Student: What kind of surface does this nanobody cover on its target, 7,8-dihydroneopterin aldolase from Bacillales?

The target sequence is: MDKIFVEGMRFYGYHGAYRAENELGQRFNADVVLEMDTRNAASTDELEDTVNYALVYSLAQEIIEGDAVQLVETLANRLADRLLEVFPPVQGVTVKVTKPDPPIHGHYNAVAVEVSRERRRNEH

The starting nanobody is: EVQLVESGGGLVQAGGSLGLSCSASGLSGAFLSMGWYRQAPGKQREFVARISLAGTLKYADTVKGRFTISRDNAKNTVYLQMNSLKPEDTAVYYCSSTDYLKQEYWGQGTLVTVSS

Predicted complex (target, then binder):
Amino acid sequence: MDKIFVEGMRFYGYHGAYRAENELGQRFNADVVLEMDTRNAASTDELEDTVNYALVYSLAQEIIEGDAVQLVETLANRLADRLLEVFPPVQGVTVKVTKPDPPIHGHYNAVAVEVSRERRRNEH
Amino acid sequence: EVQLVESGGGLVQAGGSLGLSCSASGLSGAFLSMGWYRQAPGKQREFVARISLAGTLKYADTVKGRFTISRDNAKNTVYLQMNSLKPEDTAVYYCSSTDYLKQEYWGQGTLVTVSS
Repeated sequence: MDKIFVEGMRFYGYHGAYRAENELGQRFNADVVLEMDTRNAASTDELEDTVNYALVYSLAQEIIEGDAVQLVETLANRLADRLLEVFPPVQGVTVKVTKPDPPIHGHYNAVAVEVSRERRRNEH
Repeated sequence: EVQLVESGGGLVQAGGSLGLSCSASGLSGAFLSMGWYRQAPGKQREFVARISLAGTLKYADTVKGRFTISRDNAKNTVYLQMNSLKPEDTAVYYCSSTDYLKQEYWGQGTLVTVSS
């Protein structure tokens, strides 16, 4: 299955379980991998036959820079579900949401949650 | 070219219900947002409801609780379910959408008449 990568998206949001996170905000990164067959788009050379990555960015921005939630797991799962709903040709998605500077004590680079989803063709 | 086509308008008695739909064609992919505005004769066009790509809903205060907006991203179609209709809801209802380039598109409108 072919893959489309939209990586290194950087946002600012107010998600978190701590009041300081909800008041001050922090940076969040998102990386998205979409799985689809690209052969039809290659034969037509039409934008509408593939995934427009500007829409992937806008969807990620709306979720991650929108209303605060407590968990990064919520952001990652929500984005993965919406990507499958918005882009019917996509058969699978992998979404990674990263807090590069989480407000917890310790020495590390980042904390992140990665989720994967596959489309279920026989759901009806 | 992008075209927005509204349907579902008509005459309905006060207290009744009516469903509008709007299909977008000419540009594949999801629009960033889709929504509805309305204009009564002699009045300025006013916002009714809007739904974003992520599913965020906004309603005008005058329709909140009575109208429900939804969208089908696969069909590029937005719906407006209007319940508990009042004569003051009489207007031409316009479909509006915003594409990923931030361009706005408008339909030709569909007339909704609510009789007492």

Tutor: A mostly helical patch where hydrophobic side chains lie among charged and polar ones. All structures and binding effects here are computed rather than measured. Numbering runs sequentially along each chain, without an antibody scheme.

In the binder's CDR2 loop, S52, A54 and T56 hydrogen-bond to target E62, while L53 lies against target L59 and V86. S28 in CDR1 meets target E48, framework N73 touches target V86, and Y100 in CDR3 rests on target N52, A54 and L55. Each mutant is built on, and compared with, the best design so far, the incumbent.

Student: Does A30->D/A54->Y hurt binding?

Tutor: Yes, it is predicted to hurt badly. Binder A30 in CDR1 only grazes target L55, whereas binder A54 sits against target E62 and hydrogen-bonds through its backbone to E62 and R82. The mutant has no reliable bound structure, and this pair alone cannot tell us which mutation is responsible.

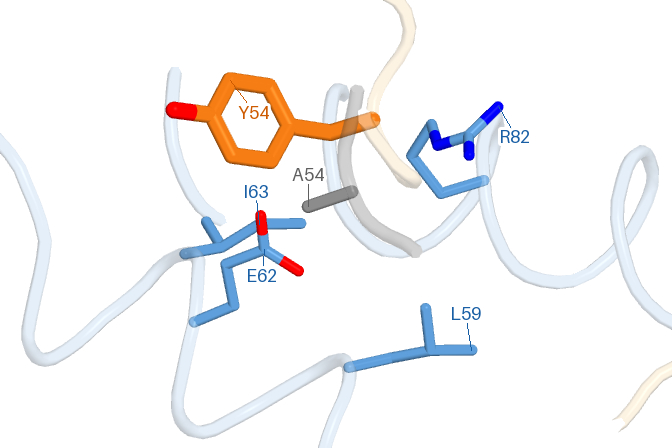
Binder A54->Y near target L59, E62, I63 and R82, with the old side chain gray, the new one orange and target residues blue. These views use one predicted model apiece and draw its polar contacts as dashes; the text follows the consensus of the predictions, so the two can differ.

Student: Would the S28->V mutant bind less well than the incumbent?

Tutor: No, it is expected to bind about as well. Valine keeps serine's contact with target E48 and also reaches L47, a natural partner for a nonpolar side chain, but binder N73 loses touch with target V86. These changes may cancel, and the starting design stays.

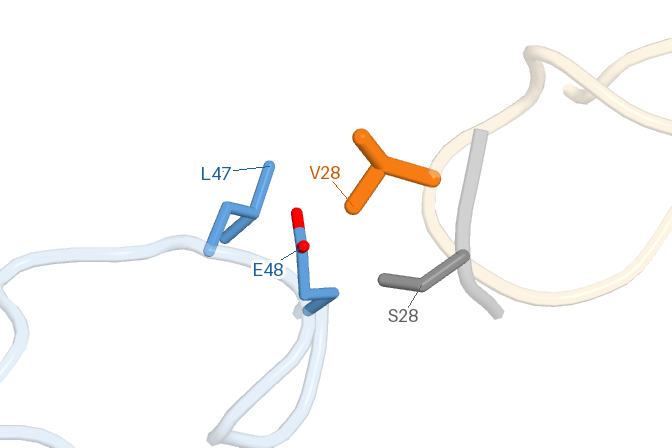
Binder S28->V beside target L47 and E48.

Student: How does S33->A/T56->I rate: better binder, worse binder or equivalent?

Tutor: Equivalent, by prediction. Binder position 33 in CDR1 makes no lasting target contact either way. At 56, isoleucine gives up threonine's hydrogen bond to target E62 and only brushes it, so that bond seems dispensable here. Neither mutation is kept.

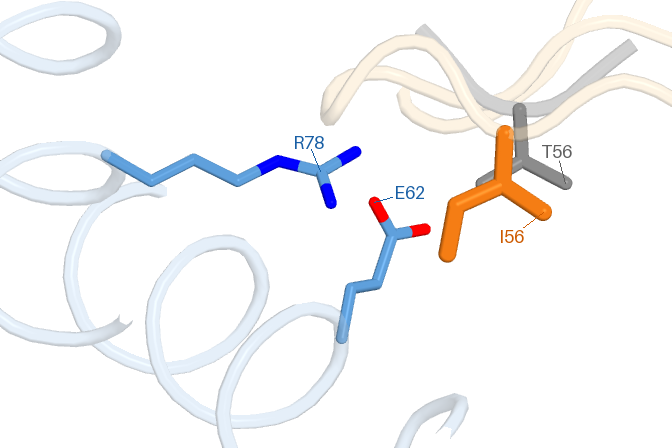
Binder T56->I with target E62 and R78.

Student: If we make A54->Y alone, do we lose affinity?

Tutor: Yes, predicted affinity falls sharply, even without the mutation at 30. No dependable pose emerges. With the binder's backbone close enough here to bond to target E62 and R82, there is probably room for a methyl group but not an aromatic ring.

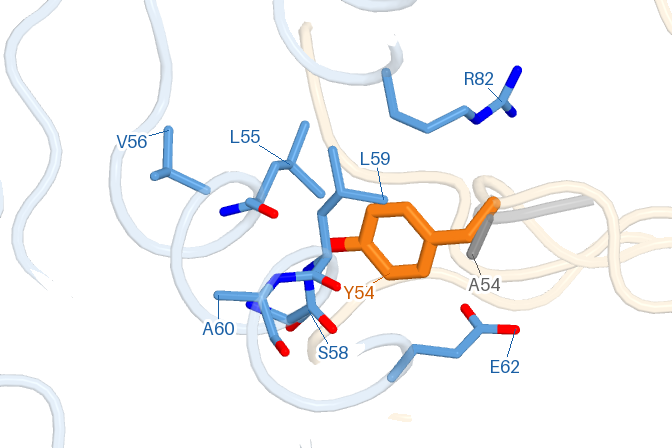
Binder A54->Y laid onto the earlier design's pose, near target S58, L59, E62 and R82.

Student: What's L53->A likely to do to binding?

Tutor: Likely diminish it, the prediction says. Binder L53 covers target L59 and V86, and its backbone bonds to target R82. The mutant's placement is uncertain, but alanine is presumably too short to bury that hydrophobic surface.

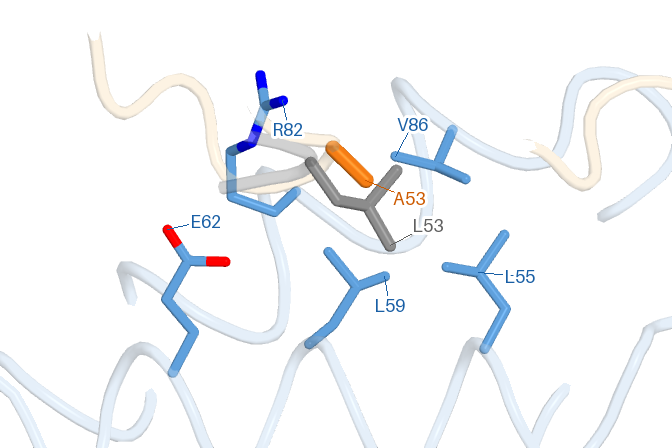
Binder L53->A among target L55, L59, E62, R82 and V86.

Student: I need a binder at least as good as the incumbent. Does L53->R clear that bar?

Tutor: No, it is predicted to fall far short, with no convincing bound arrangement. Arginine has plenty of length, but it would bring a charge to the spot where leucine meets target L59 and V86, and near the positive R82. Both are plausible costs.

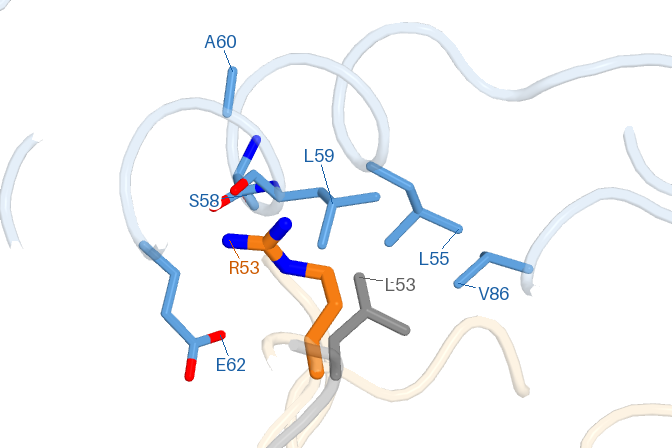
Binder L53->R overlaid on the earlier design's pose, with target L55, L59, E62 and V86.

Student: Does L53->N hurt binding?

Tutor: Yes, modelled binding suffers greatly, and again the pose is unresolved. Asparagine is uncharged and close to leucine in size, which points to polarity as the problem. Its amide would give up water without finding hydrogen-bond partners in the side chains of target L59 and V86.

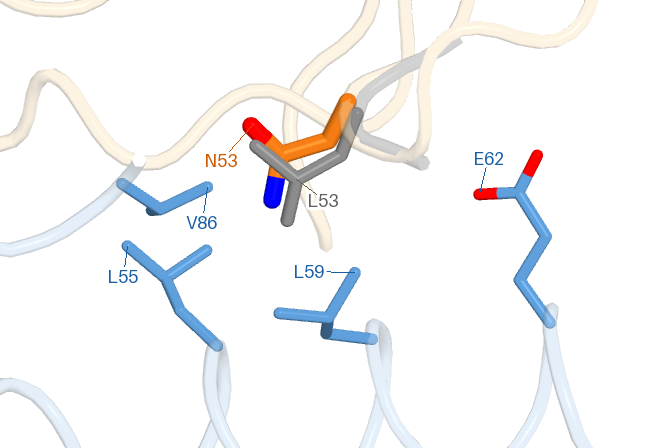
Binder L53->N placed on the earlier design's pose, beside target L55, L59, E62 and V86.

Student: Would the S52->K mutant bind less well than the incumbent?

Tutor: No, it is predicted to bind far better. Serine's hydrogen bond to target E62 gives way to a lysine lying against that glutamate, and the backbones of binder L53, G55 and T56 all gain hydrogen bonds to E62. Lysine's length and positive charge may help settle CDR2 around the carboxylate. This mutant becomes the incumbent.

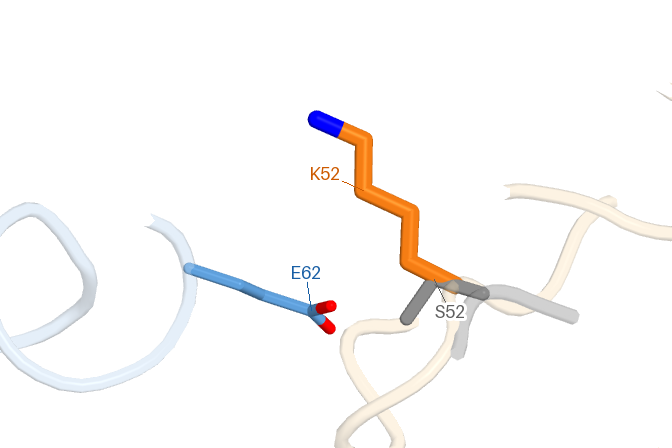
Binder S52->K next to target E62.

Student: Is the G55->Q mutant a better binder, a worse one or equivalent?

Tutor: Equivalent, as computed. Binder G55 in CDR2 bonds to target E62 through its backbone, while glutamine leans on target R82 instead. It looks like an even trade, and glycine stays.

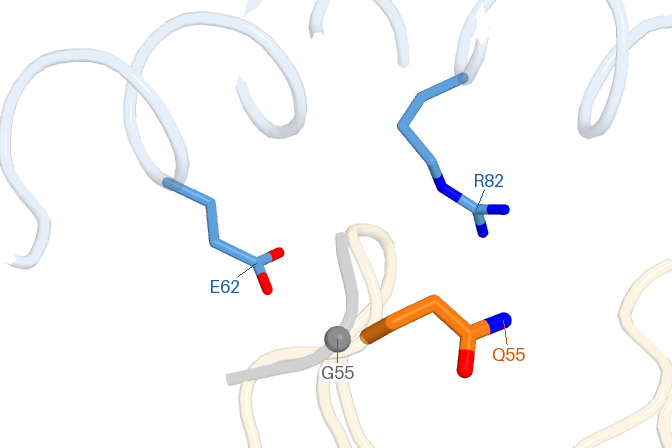
Binder G55->Q with target E62 and R82.

Student: If we make S28->P/A54->T, do we lose affinity?

Tutor: Yes, the predicted loss is large. In the incumbent, binder S28 touches target E48, and binder A54 fits against E62 and I63 with backbone bonds to E62 and R82. The mutant cannot be placed with confidence. Branched threonine might crowd that site, or proline might distort CDR1, but the two effects cannot be separated.

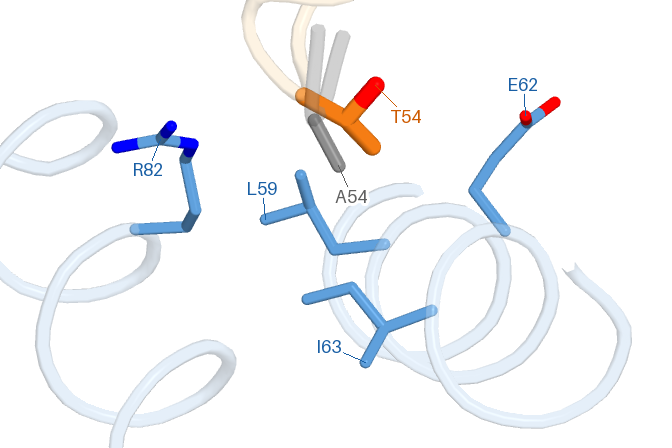
Binder A54->T near target L59, E62, I63 and R82.

Student: What's K52->N likely to do?

Tutor: It is expected to weaken binding severely. Asparagine still touches target E62, but binder G55 and T56 lose their backbone bonds to it, and binder S28 parts from target E48. Simply contacting E62 seems insufficient, since neither serine nor asparagine supports the network seen with lysine.

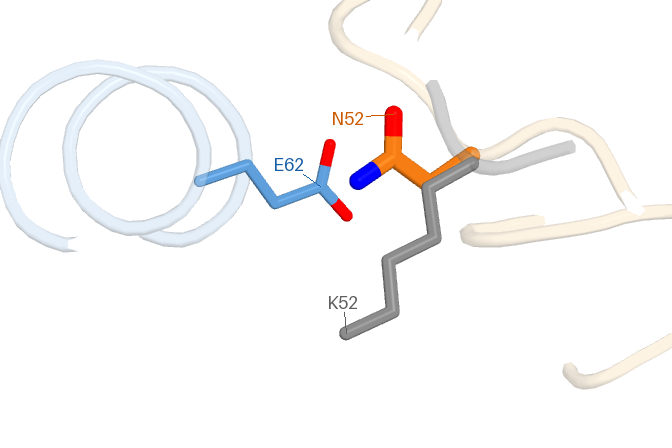
Binder K52->N beside target E62.

Student: I want to match the incumbent at least. Does G29->Q manage that?

Tutor: Yes, and it surpasses it in predicted binding. Binder G29 in CDR1 hardly reaches target L55. Glutamine lies against target N52 and L55 and hydrogen-bonds to N52 and the backbone of L47, while binder Y100 gains contact with L47. An amide on a flexible stem appears to suit this partly polar site. The new incumbent carries Q29 along with K52.

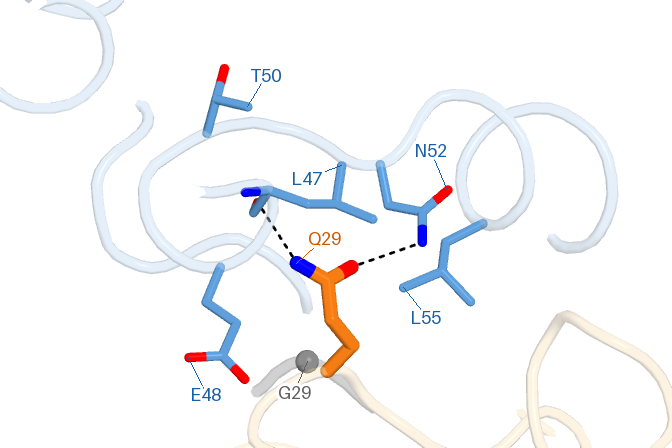
Binder G29->Q among target L47, E48, T50, N52 and L55.

Student: Does S28->K hurt binding?

Tutor: No, computed binding is essentially unchanged. Serine only skims target E48 in this incumbent, and lysine makes fuller contact. The opposite charges bring no evident gain, perhaps because water screens them, so serine is retained.

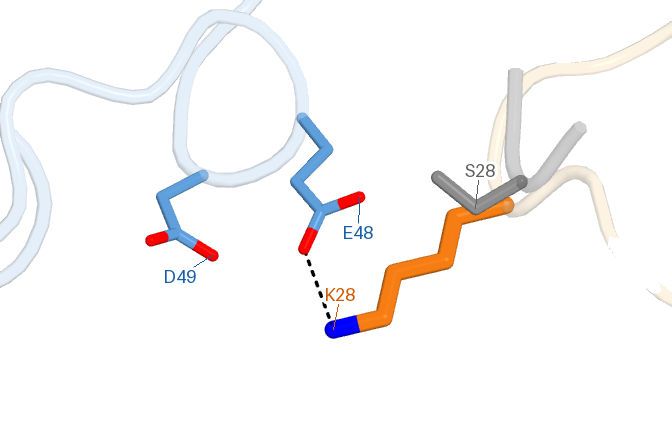
Binder S28->K near target E48 and D49.

Student: Would the G55->L mutant bind less well?

Tutor: No, about as well, according to the prediction. Like glutamine, leucine exchanges the backbone bond to target E62 for contact with R82. Binder L53 gains a backbone bond to R82 as binder A54 loses its own, and binder Y100 leaves target L47. The contacts shuffle without apparent profit, and the incumbent stands.

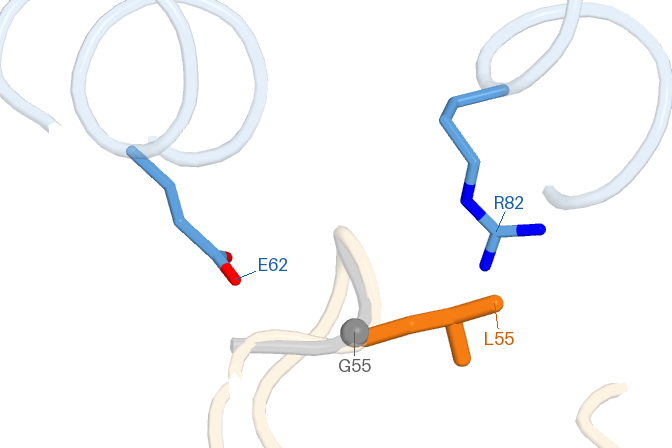
Binder G55->L beside target E62 and R82.

Student: Evaluate L27->Q/L53->M: better, worse or equivalent?

Tutor: A better binder, by prediction. Binder L27 in CDR1 has no stable target contact, while glutamine lightly touches target E48, and neighbouring S28 gains a hydrogen bond to E48. At binder position 53, methionine keeps leucine's contacts with target L55, L59 and V86 and the backbone bond to E62, and adds S58. Its flexible, nonpolar chain may fit the patch more fully, but either mutation could supply the gain. Both pass into the new incumbent.

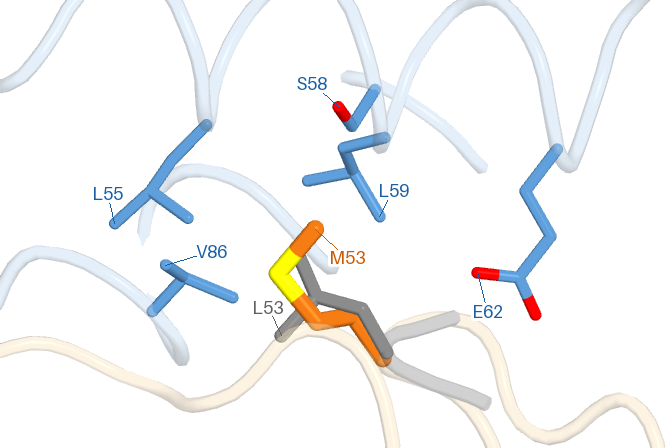
Binder L53->M with target L55, S58, L59, E62 and V86.

Student: If we make Q27->P, do we lose affinity?

Tutor: Yes, modelled affinity drops steeply. Glutamine's light touch on target E48 disappears, and its neighbours suffer too: binder S28 loses a hydrogen bond to E48, and Q29 loses its packing against E48 and its bond to the target's L47 backbone. A new contact between binder L32 and target S58 does not compensate. Proline restricts the backbone and probably reshapes CDR1.

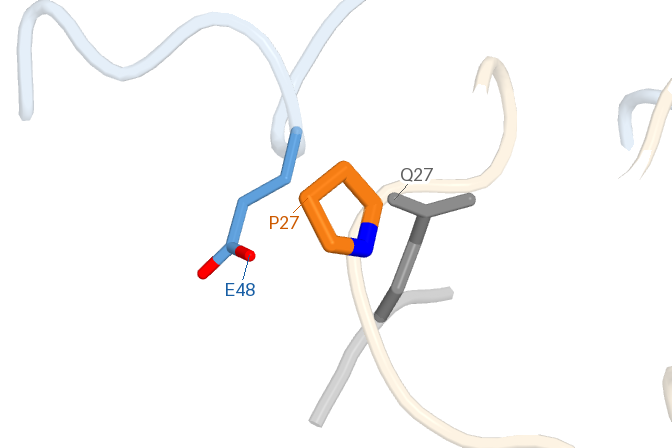
Binder Q27->P near target E48.

Student: What's A54->Y likely to do in this incumbent?

Tutor: Greatly diminish predicted binding, as before. Binder A54 nestles against target E62 and I63, its backbone bonded to E62 and R82, whereas the tyrosine mutant finds no trustworthy pose. The mutations adopted elsewhere apparently open no room for a ring.

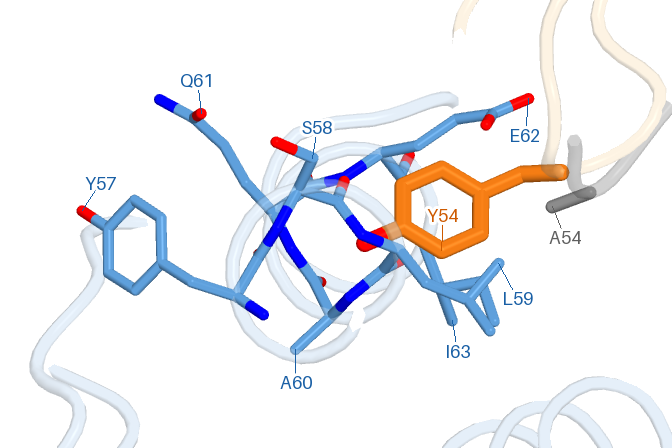
Binder A54->Y superimposed on the earlier design's pose, near target S58, L59, E62 and I63.

Student: With the incumbent as the bar, does S28->G/Y100->D clear it?

Tutor: No, its expected binding falls short. Glycine loses serine's hydrogen bonds to target E48. Tyrosine rests on target N52 and A54, and aspartate still touches that alanine while hydrogen-bonding to N52. Binder Q29 meanwhile loses its own bond to N52 and its packing against E48, though binder L32 gains contact with target L55. A looser CDR1 or competition for N52 could explain the decline, so neither mutation takes the blame alone.

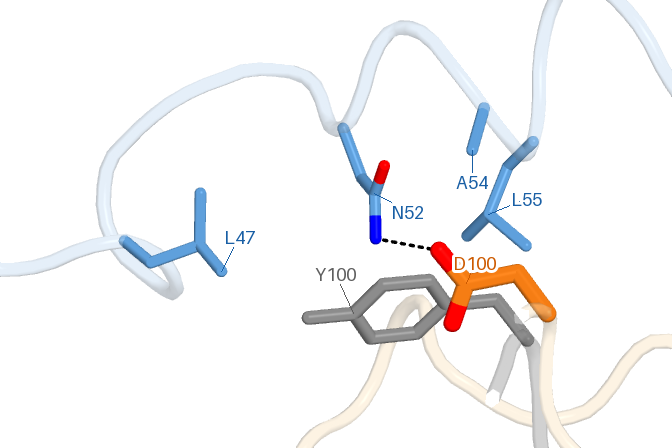
Binder Y100->D with target L47, N52, A54 and L55.

Student: Does M53->Y hurt binding?

Tutor: Yes, the predicted damage is severe. Methionine spreads over target L55, S58, L59 and V86, while the mutant yields no credible complex. A rigid ring tipped with a hydroxyl probably cannot fit where leucine and methionine do.

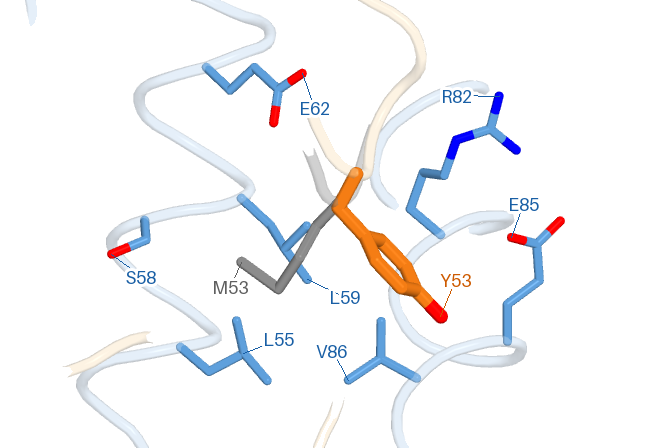
Binder M53->Y among target L55, S58, L59, E62, R82 and V86.

Student: Which design comes out best overall?

Tutor: The one carrying L27->Q/G29->Q/S52->K/L53->M. It is predicted to bind far better than the starting nanobody, with a confidently modelled interface.

Its sequence is: EVQLVESGGGLVQAGGSLGLSCSASGQSQAFLSMGWYRQAPGKQREFVARIKMAGTLKYADTVKGRFTISRDNAKNTVYLQMNSLKPEDTAVYYCSSTDYLKQEYWGQGTLVTVSS

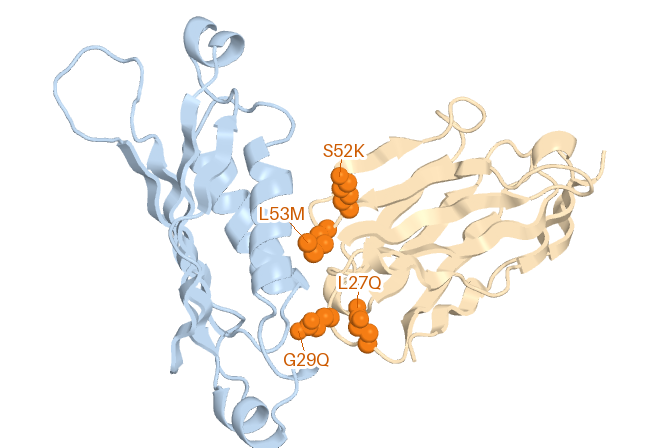
The whole final complex, with the target pale blue, the binder pale orange and side chains that differ from the start as orange spheres.

Student: So what does this target want from a binder?

Tutor: The predictions favor a CDR2 that surrounds target E62 with backbone hydrogen bonds, supported by lysine at binder position 52. They favor a sizeable, nonaromatic hydrophobic residue at 53, methionine or leucine, over target L55, L59 and V86, and a small alanine at 54 against target E62 and I63. In CDR1 they favor glutamine at 29, reaching target N52 and the L47 backbone. Binder Y100 and N73 also contact the target, though neither is tested alone.

There is more freedom at binder position 55, which accepts glutamine or leucine, and, in earlier incumbents, at 28 and 56. The predictions argue against tyrosine at 54, against tiny, polar, charged or aromatic replacements at 53, against short polar residues at 52, and against proline at 27, where a residue that scarcely meets the target can still disturb the neighbours that do.